Engineer: The target is a sigma-70 family RNA polymerase sigma factor from Chloroflexota, possibly just one domain of it.

Target sequence: MTTDSELLSRLARSERQAFAEVYDTFSPGLYRYAYRLLGDAETAEECMAETFSRFLEALRRGKGPRDYLQAYLYRVAHNWITDFYHRSPPPADELPETQPAPDPLPESETIRREGQARLRAALAQLTPEQRQVIALKYLEELENEEVARILEKPVGAVKSLQHRALTSLKRLLTKDVTDDR

Starting minibinder: MKKLSKAELRREIFKQLSIIAFSFINSNGKKSELEKVYNQLVKKSGKKVDARVIKFVKRLLRRFA

Predicted complex (target, then binder):
């Protein structure tokens, strides 16, 4: 893992390769994070594009992050997603659906697709903050302190939110497995 | 060996445009320099440039104004 401090120092020295490294290092995770929360590829790309545009603006103004570059980038994406939810909250019981596959998938891909659909359905039933903490903690595998920096909350609040979100998610996923309606 | 999907190509273009924009902010570049790059990209592509790429470049120009 490239250190955030080293990358930020190279950016301050105007190294183009450092910016390319930042983009390559963080854009896949930012896209995954946004896609898993928004359920739409175009909207996730828009979130990613806006994140880097705001990063460039902050750098231009001399107000870019001085440390914790990953937390900064995810915080920008988080804020965009939060604003998006306030404009167009997803229905409580609906999945952010993708188009049905037009042709049969291999069996292993079918199982993976069903697991991803179940996860999205369960995430859709969480509050936006709960959904975001699960995505950051368990899908992006970030530590609690990093998640706290991204969400701009004390670590204790992150742990409490994580506990509630995980409890709800576990219940929702177990309910699907038990086949009990 | 495999060609990029349309989405992968679009994301690569976003990367390259962002690197160009970064170069202009660190050179104390004038707004006209960034506009010149934008105009060249749009004119060379004509109407074949993905609308999301055009939207992204316009966003960069607005932020750097």
């Amino acid at each position: 893992m490239t250190t955030d401090s080293e990358l930020l120092s190279r950016l301050a020295r105007s190294e183009r390769q450092a910016f390319a490294e930042v983009y390559d290092t963080f854009s896949p995770g930012l896209y995954r994070y946004a896609y898993r929360l928004l359920g739409d590829a175009e909207t996730a790309e828009e979130c990613m594009a806006e994140t880097f545009s705001r990063f460039l603006e902050a750098l231009r103004r001399g107000k870019g992050p001085r440390d914790y570059l990953q937390a900064y980038l995810y915080r920008v994406a988080h804020n965009w997603i939060t604003d998006f939810y306030h404009r167009s909250p997803p229905p409580a019981d609906e999945l952010p659906e993708t188009q049905p596959a037009p042709d049969p998938l291999p069996e292993s891909e079918t199982i993976r697709r069903e697991g991803q659909a179940r996860l999205r359905a369960a995430l859709a039933q969480l509050t936006p903050e709960q959904r975001q903490v699960i995505a950051l903690k368990y899908l992006e595998e970030l530590e609690n302190e990093e998640v706290a920096r991204i969400l701009e909350k004390p670590v204790g609040a992150v742990k409490s939110l994580q506990h509630r979100a995980l409890t709800s998610l576990k219940r929702l996923l177990t309910k699907d497995v038990t086949d009990d309606r | 060996m495999k060609k990029l999907s349309k989405a992968e190509l679009r994301r690569e273009i976003f990367k390259q445009l962002s690197i160009i924009a970064f170069s202009f902010i660190n050179s104390n570049g004038k707004k006209s320099e960034l506009e010149k790059v934008y105009n060249q990209l749009v004119k060379k592509s004509g109407k074949k440039v993905d609308a999301r790429v055009i939207k992204f470049v316009k966003r960069l120009l607005r932020r750097f104004a």

Analyst: All structures, gains, losses and neutral effects here are computed estimates rather than measurements.

Engineer: Do the binder edits F22V and F64K push affinity up or down?

Analyst: Neither, the predictions suggest. In helix 1, F22 lies against target L11, S14, R16, F19, L56 and L59; valine keeps only S14 and R16. In helix 3, lysine at 64 lets go of target L56 and R60. The binder shifts, making new contacts with target Y23 that may compensate. The starting design remains the parent.

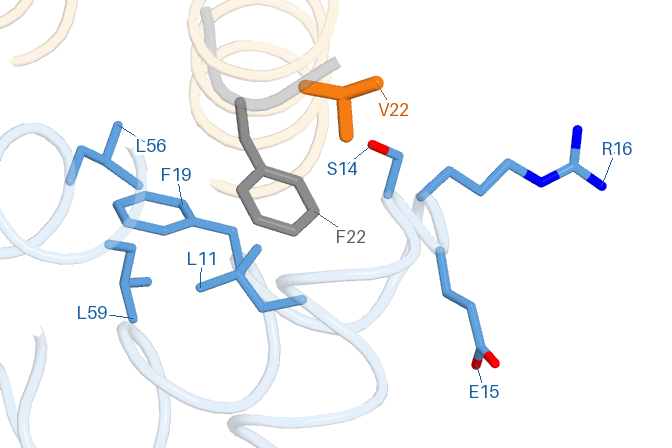
F22V near target L11, F19, L56 and L59, with the old side chain gray, the new one orange and target residues blue. Here and below, any dashes link polar atoms that lie close in one sampled model; the text follows the consensus of the predictions, so the two can differ.

Engineer: What happens to binding with R11K, K15L and A21S?

Analyst: It is predicted to weaken sharply, with no reliable placement. In the parent's helix 1, R11 pairs with target E45, K15 pairs with target D24, and A21 grazes target L56. Leucine cannot form a salt bridge, which may contribute.

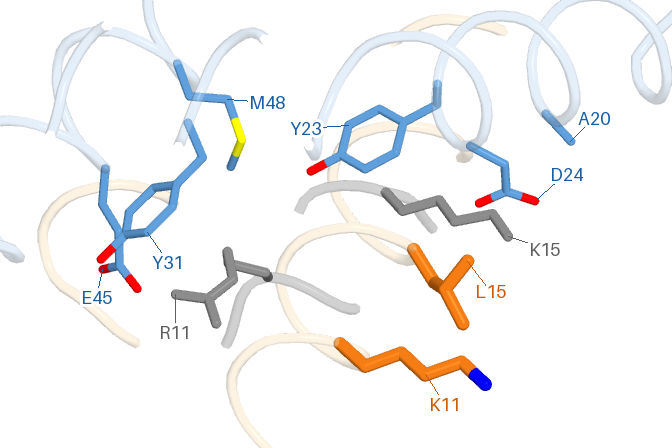
R11K and K15L, overlaid on the parent's pose, near target Y23, D24 and E45.

Engineer: Do R52A and R63K leave binding unchanged?

Analyst: No, predicted binding goes down. Alanine loses R52's salt bridges to target E42 and E45. Lysine at 63 stays positive, yet loses the bridges to target E50 and E57 and the hydrogen bond to S53. Arginine's broad tip probably suits this acidic stretch better.

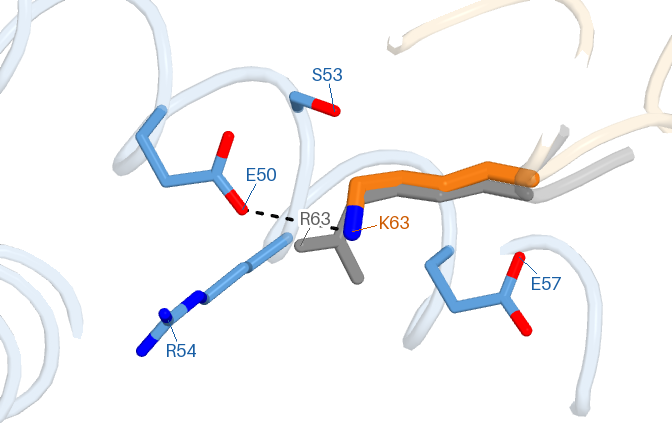
R63K beside target E50, S53, R54 and E57.

Engineer: Which way do A21L and R63Y move affinity?

Analyst: Down, in the model. Leucine sits more fully against target L56, but binder F64 loses that contact. Tyrosine still touches target S53 and E57 without arginine's salt bridges, again suggesting that charge pairing matters here.

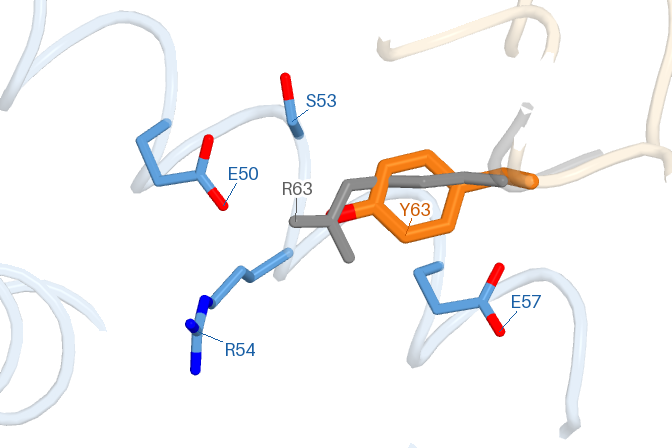
R63Y beside target E50, S53, R54 and E57.

Engineer: What if we go with F22L and F56M?

Analyst: Predicted binding weakens, and the placement becomes uncertain. The edits remove aromatic rings from the target's L11, F19 and L59 patch and from its A49. An earlier mutant tolerated valine at 22, so size alone doesn't explain this.

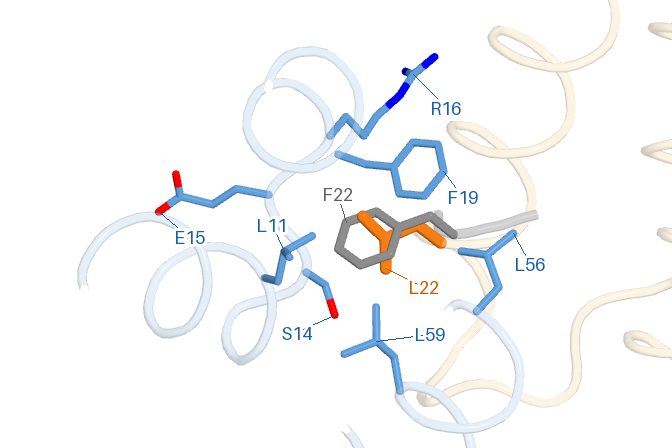
F22L among target L11, F19, L56 and L59.

Engineer: Does binding stay the same with R59M and F64L?

Analyst: No, it is predicted to rise, and this mutant becomes the parent. Methionine gives up a salt bridge to target E50 but still rests on E50 and S53 and adds A49. Leucine keeps phenylalanine's contacts with target L56 and R60. Flexible nonpolar chains may fit this helix face better.

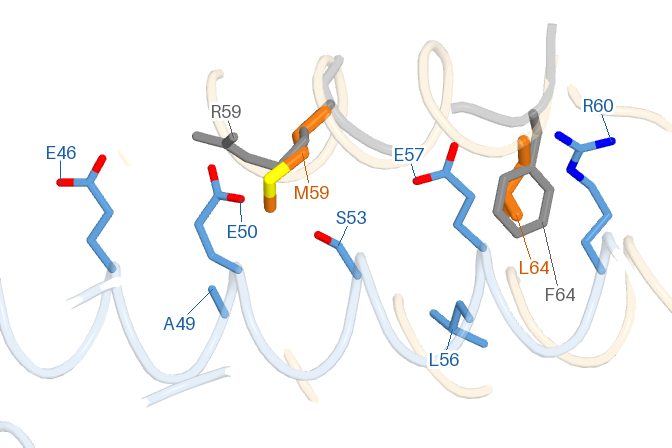
R59M and F64L along target A49, E50, S53, L56 and R60.

Engineer: Would you expect F14W and M59L to raise or lower affinity?

Analyst: Lower it, by the predictions. Bulky tryptophan, in helix 1, trades target A49 for E45, and branched leucine also loses A49. Uncovering that small nonpolar residue could be the cost.

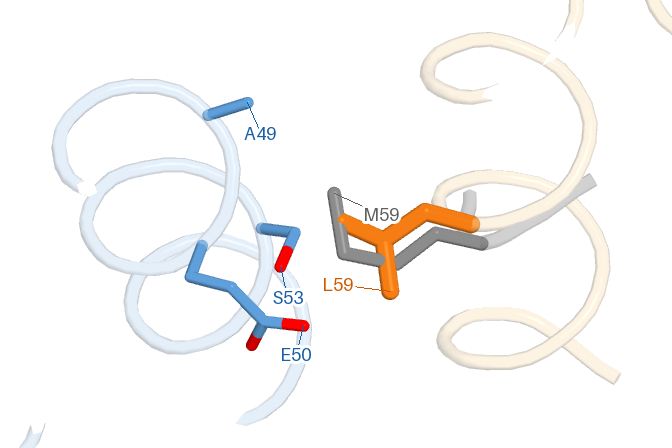
M59L near target A49, E50 and S53.

Engineer: What becomes of binding with R11H, Q16E and F22Y?

Analyst: It is roughly unchanged in the model, so the parent stays. Histidine swaps the salt bridge with target E45 for a hydrogen bond. Glutamate only brushes target R16. Tyrosine keeps the ring's contacts and hydrogen-bonds to the backbone of target L11, without an evident net gain.

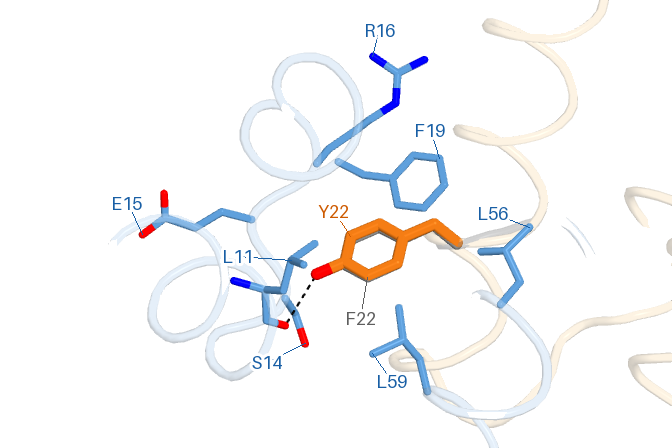
F22Y among target L11, S14, F19 and L59.

Engineer: Do S18I, N26Q and K55F leave binding where it is?

Analyst: No, computed binding falls. In helix 1, isoleucine adds target F52 to its contact with F19, and glutamine preserves the hydrogen bond to target S14. In helix 3, phenylalanine replaces a salt bridge to target E46 with simple contact, plausibly a poor trade beside an acid.

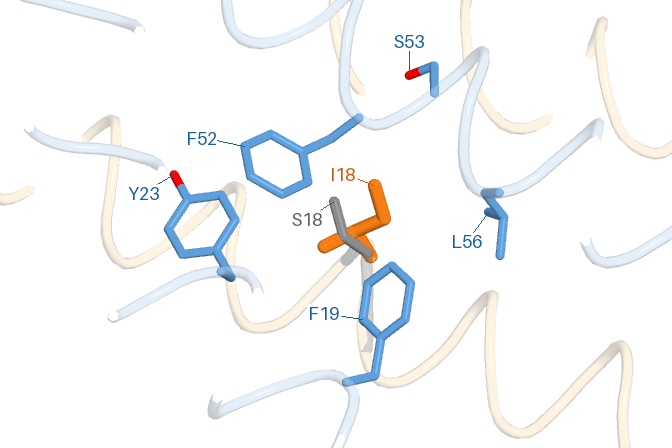
S18I near target F19 and F52.

Engineer: Up or down for R10I, I19D and S23K?

Analyst: Far down, with no dependable predicted pose. R10 loses its ability to pair with target E45. Aspartate puts charge where I19 covers target R16 and A20, and lysine replaces a hydrogen-bond partner of R16 with a like charge. Any of these could hurt.

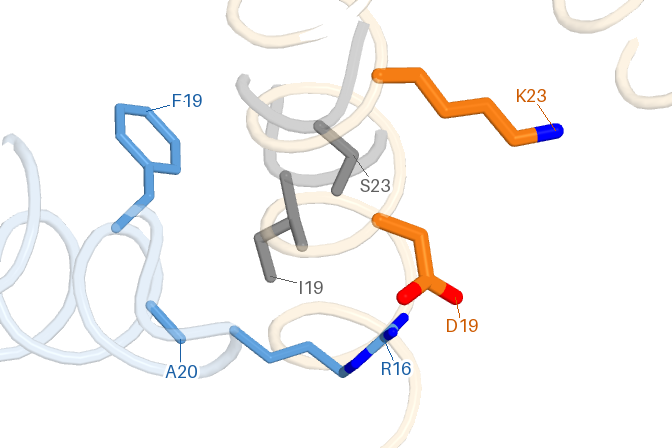
I19D and S23K near target R16, F19 and A20.

Engineer: What happens with R10Q and L64K?

Analyst: Predicted binding drops steeply, again without a trustworthy pose. Glutamine cannot keep the salt bridge to target E45, and lysine brings positive charge beside target L56 and R60. Lysine at 64 was tolerated earlier, so I suspect R10, though that mutant shifted and lost the same bridge.

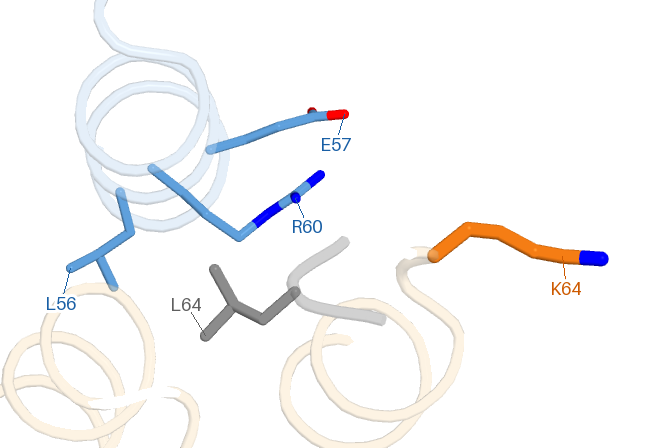
L64K, overlaid on the parent's pose, near target L56, E57 and R60.

Engineer: Is binding unaffected by F14I, I19L and S23D?

Analyst: No, it goes up in the predictions, giving a new parent. Isoleucine keeps target A49 and adds Y23. Leucine adds target F19 to R16 and A20. Aspartate turns a hydrogen bond with target R16 into a salt bridge. Closer fit and complementary charge may both help.

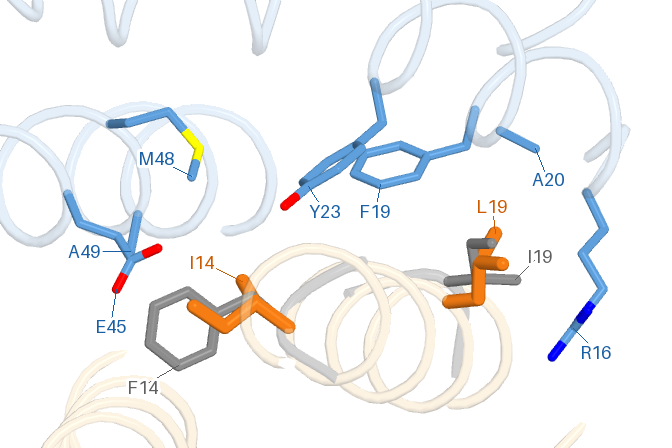
I19L and F14I near target F19, A20, Y23 and A49.

Engineer: Where do I14F, F22W and V42L take affinity?

Analyst: Down, as modelled. Phenylalanine at 14 gives up target Y23 and touches E45. Tryptophan contacts the same residues as F22, although binder I25 slips off target L59, perhaps through crowding. Position 42, in helix 2, stays off the interface.

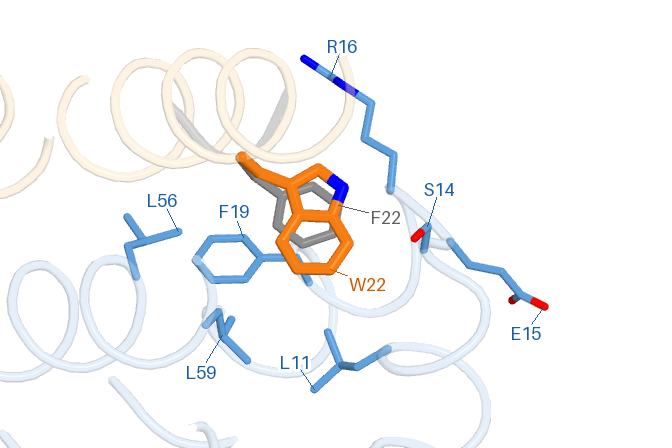
F22W among target L11, F19, L56 and L59.

Engineer: What do L19F, L60N and L64A do to binding?

Analyst: They are predicted to weaken it greatly, leaving the placement unresolved. A ring may crowd the spot L19 fills over target R16, F19 and A20. The other edits strip helix 3 of leucines resting on target S53 and R60.

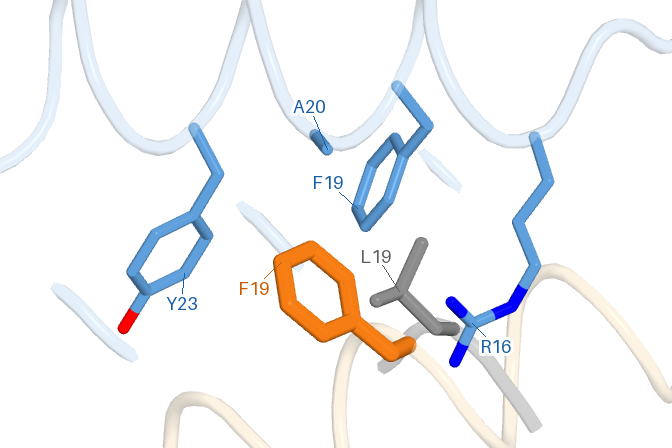
L19F near target R16, F19 and A20.

Engineer: Do Q16E, L41Y and F56Y leave binding as it is?

Analyst: No, predicted binding improves, and this mutant becomes the parent. Previously idle position 16 now forms a salt bridge with target R16. Tyrosine at 56 keeps target A49, while position 41, in helix 2, has no lasting target contact. Binder A21, I25 and L64 settle onto target L56. Q16E also appeared in a neutral mutant, so I can't credit it alone.

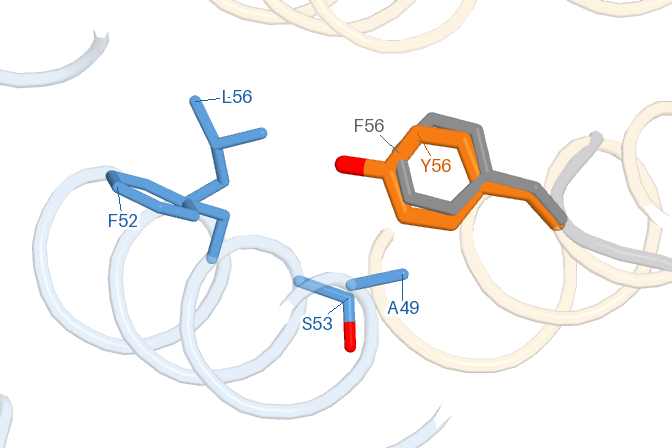
F56Y near target A49, F52 and S53.

Engineer: Do R11H and V42L move affinity up or down?

Analyst: Neither direction, the model suggests, so the parent stays. Histidine keeps R11's backbone hydrogen bond with target Y23, adds a hydrogen bond to E45 and touches M48, while position 42 remains uninvolved. Extra contacts need not bring a gain.

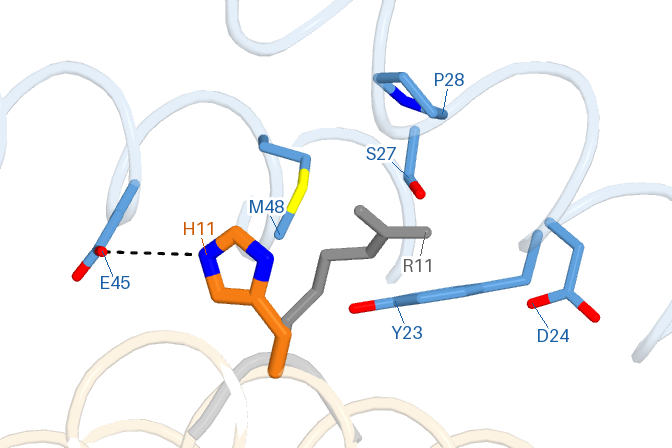
R11H near target Y23, E45 and M48.

Engineer: Which design is best overall?

Analyst: The current parent, carrying F14I, Q16E, I19L, S23D, L41Y, F56Y, R59M and F64L. It is predicted to bind far better than the start, with a confidently modelled interface.

Final sequence: MKKLSKAELRREIIKELSLIAFDFINSNGKKSELEKVYNQYVKKSGKKVDARVIKYVKMLLRRLA

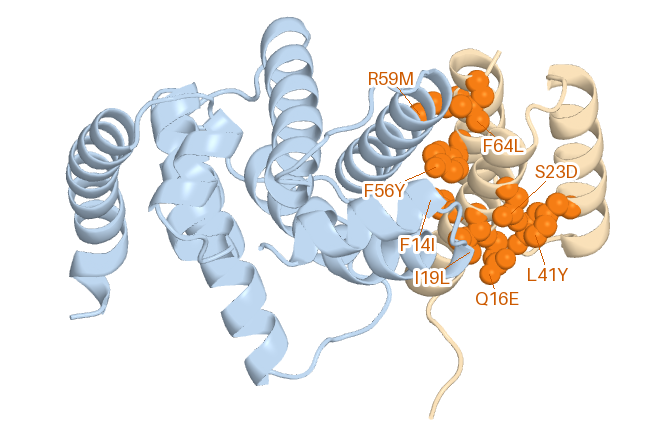
The final complex, with the target pale blue, the binder pale orange and side chains that differ from the start as orange spheres.

Engineer: What does this target want from a binder?

Analyst: The predictions favor a nonpolar center with matched charges around it, though edits came in groups, so individual roles are inferred. In helix 1, that means binder I14 against target Y23 and M48, L19 over F19 and A20, and phenylalanine or tyrosine at 22 on the L11, L56 and L59 patch. In helix 3, it means binder Y56 on target A49, M59 and L60 by S53, and L64 on L56 and R60.

Around the edge, they favor acids at binder 16 and 23 facing target R16, and binder R10, K15, K55 and R63 meeting target E45, D24, E46 and the E50/E57 pair, respectively. They argue against removing those salt bridges, placing tryptophan at 14 or 22, putting a ring or charge at 19, or adding positive charge beside target R16.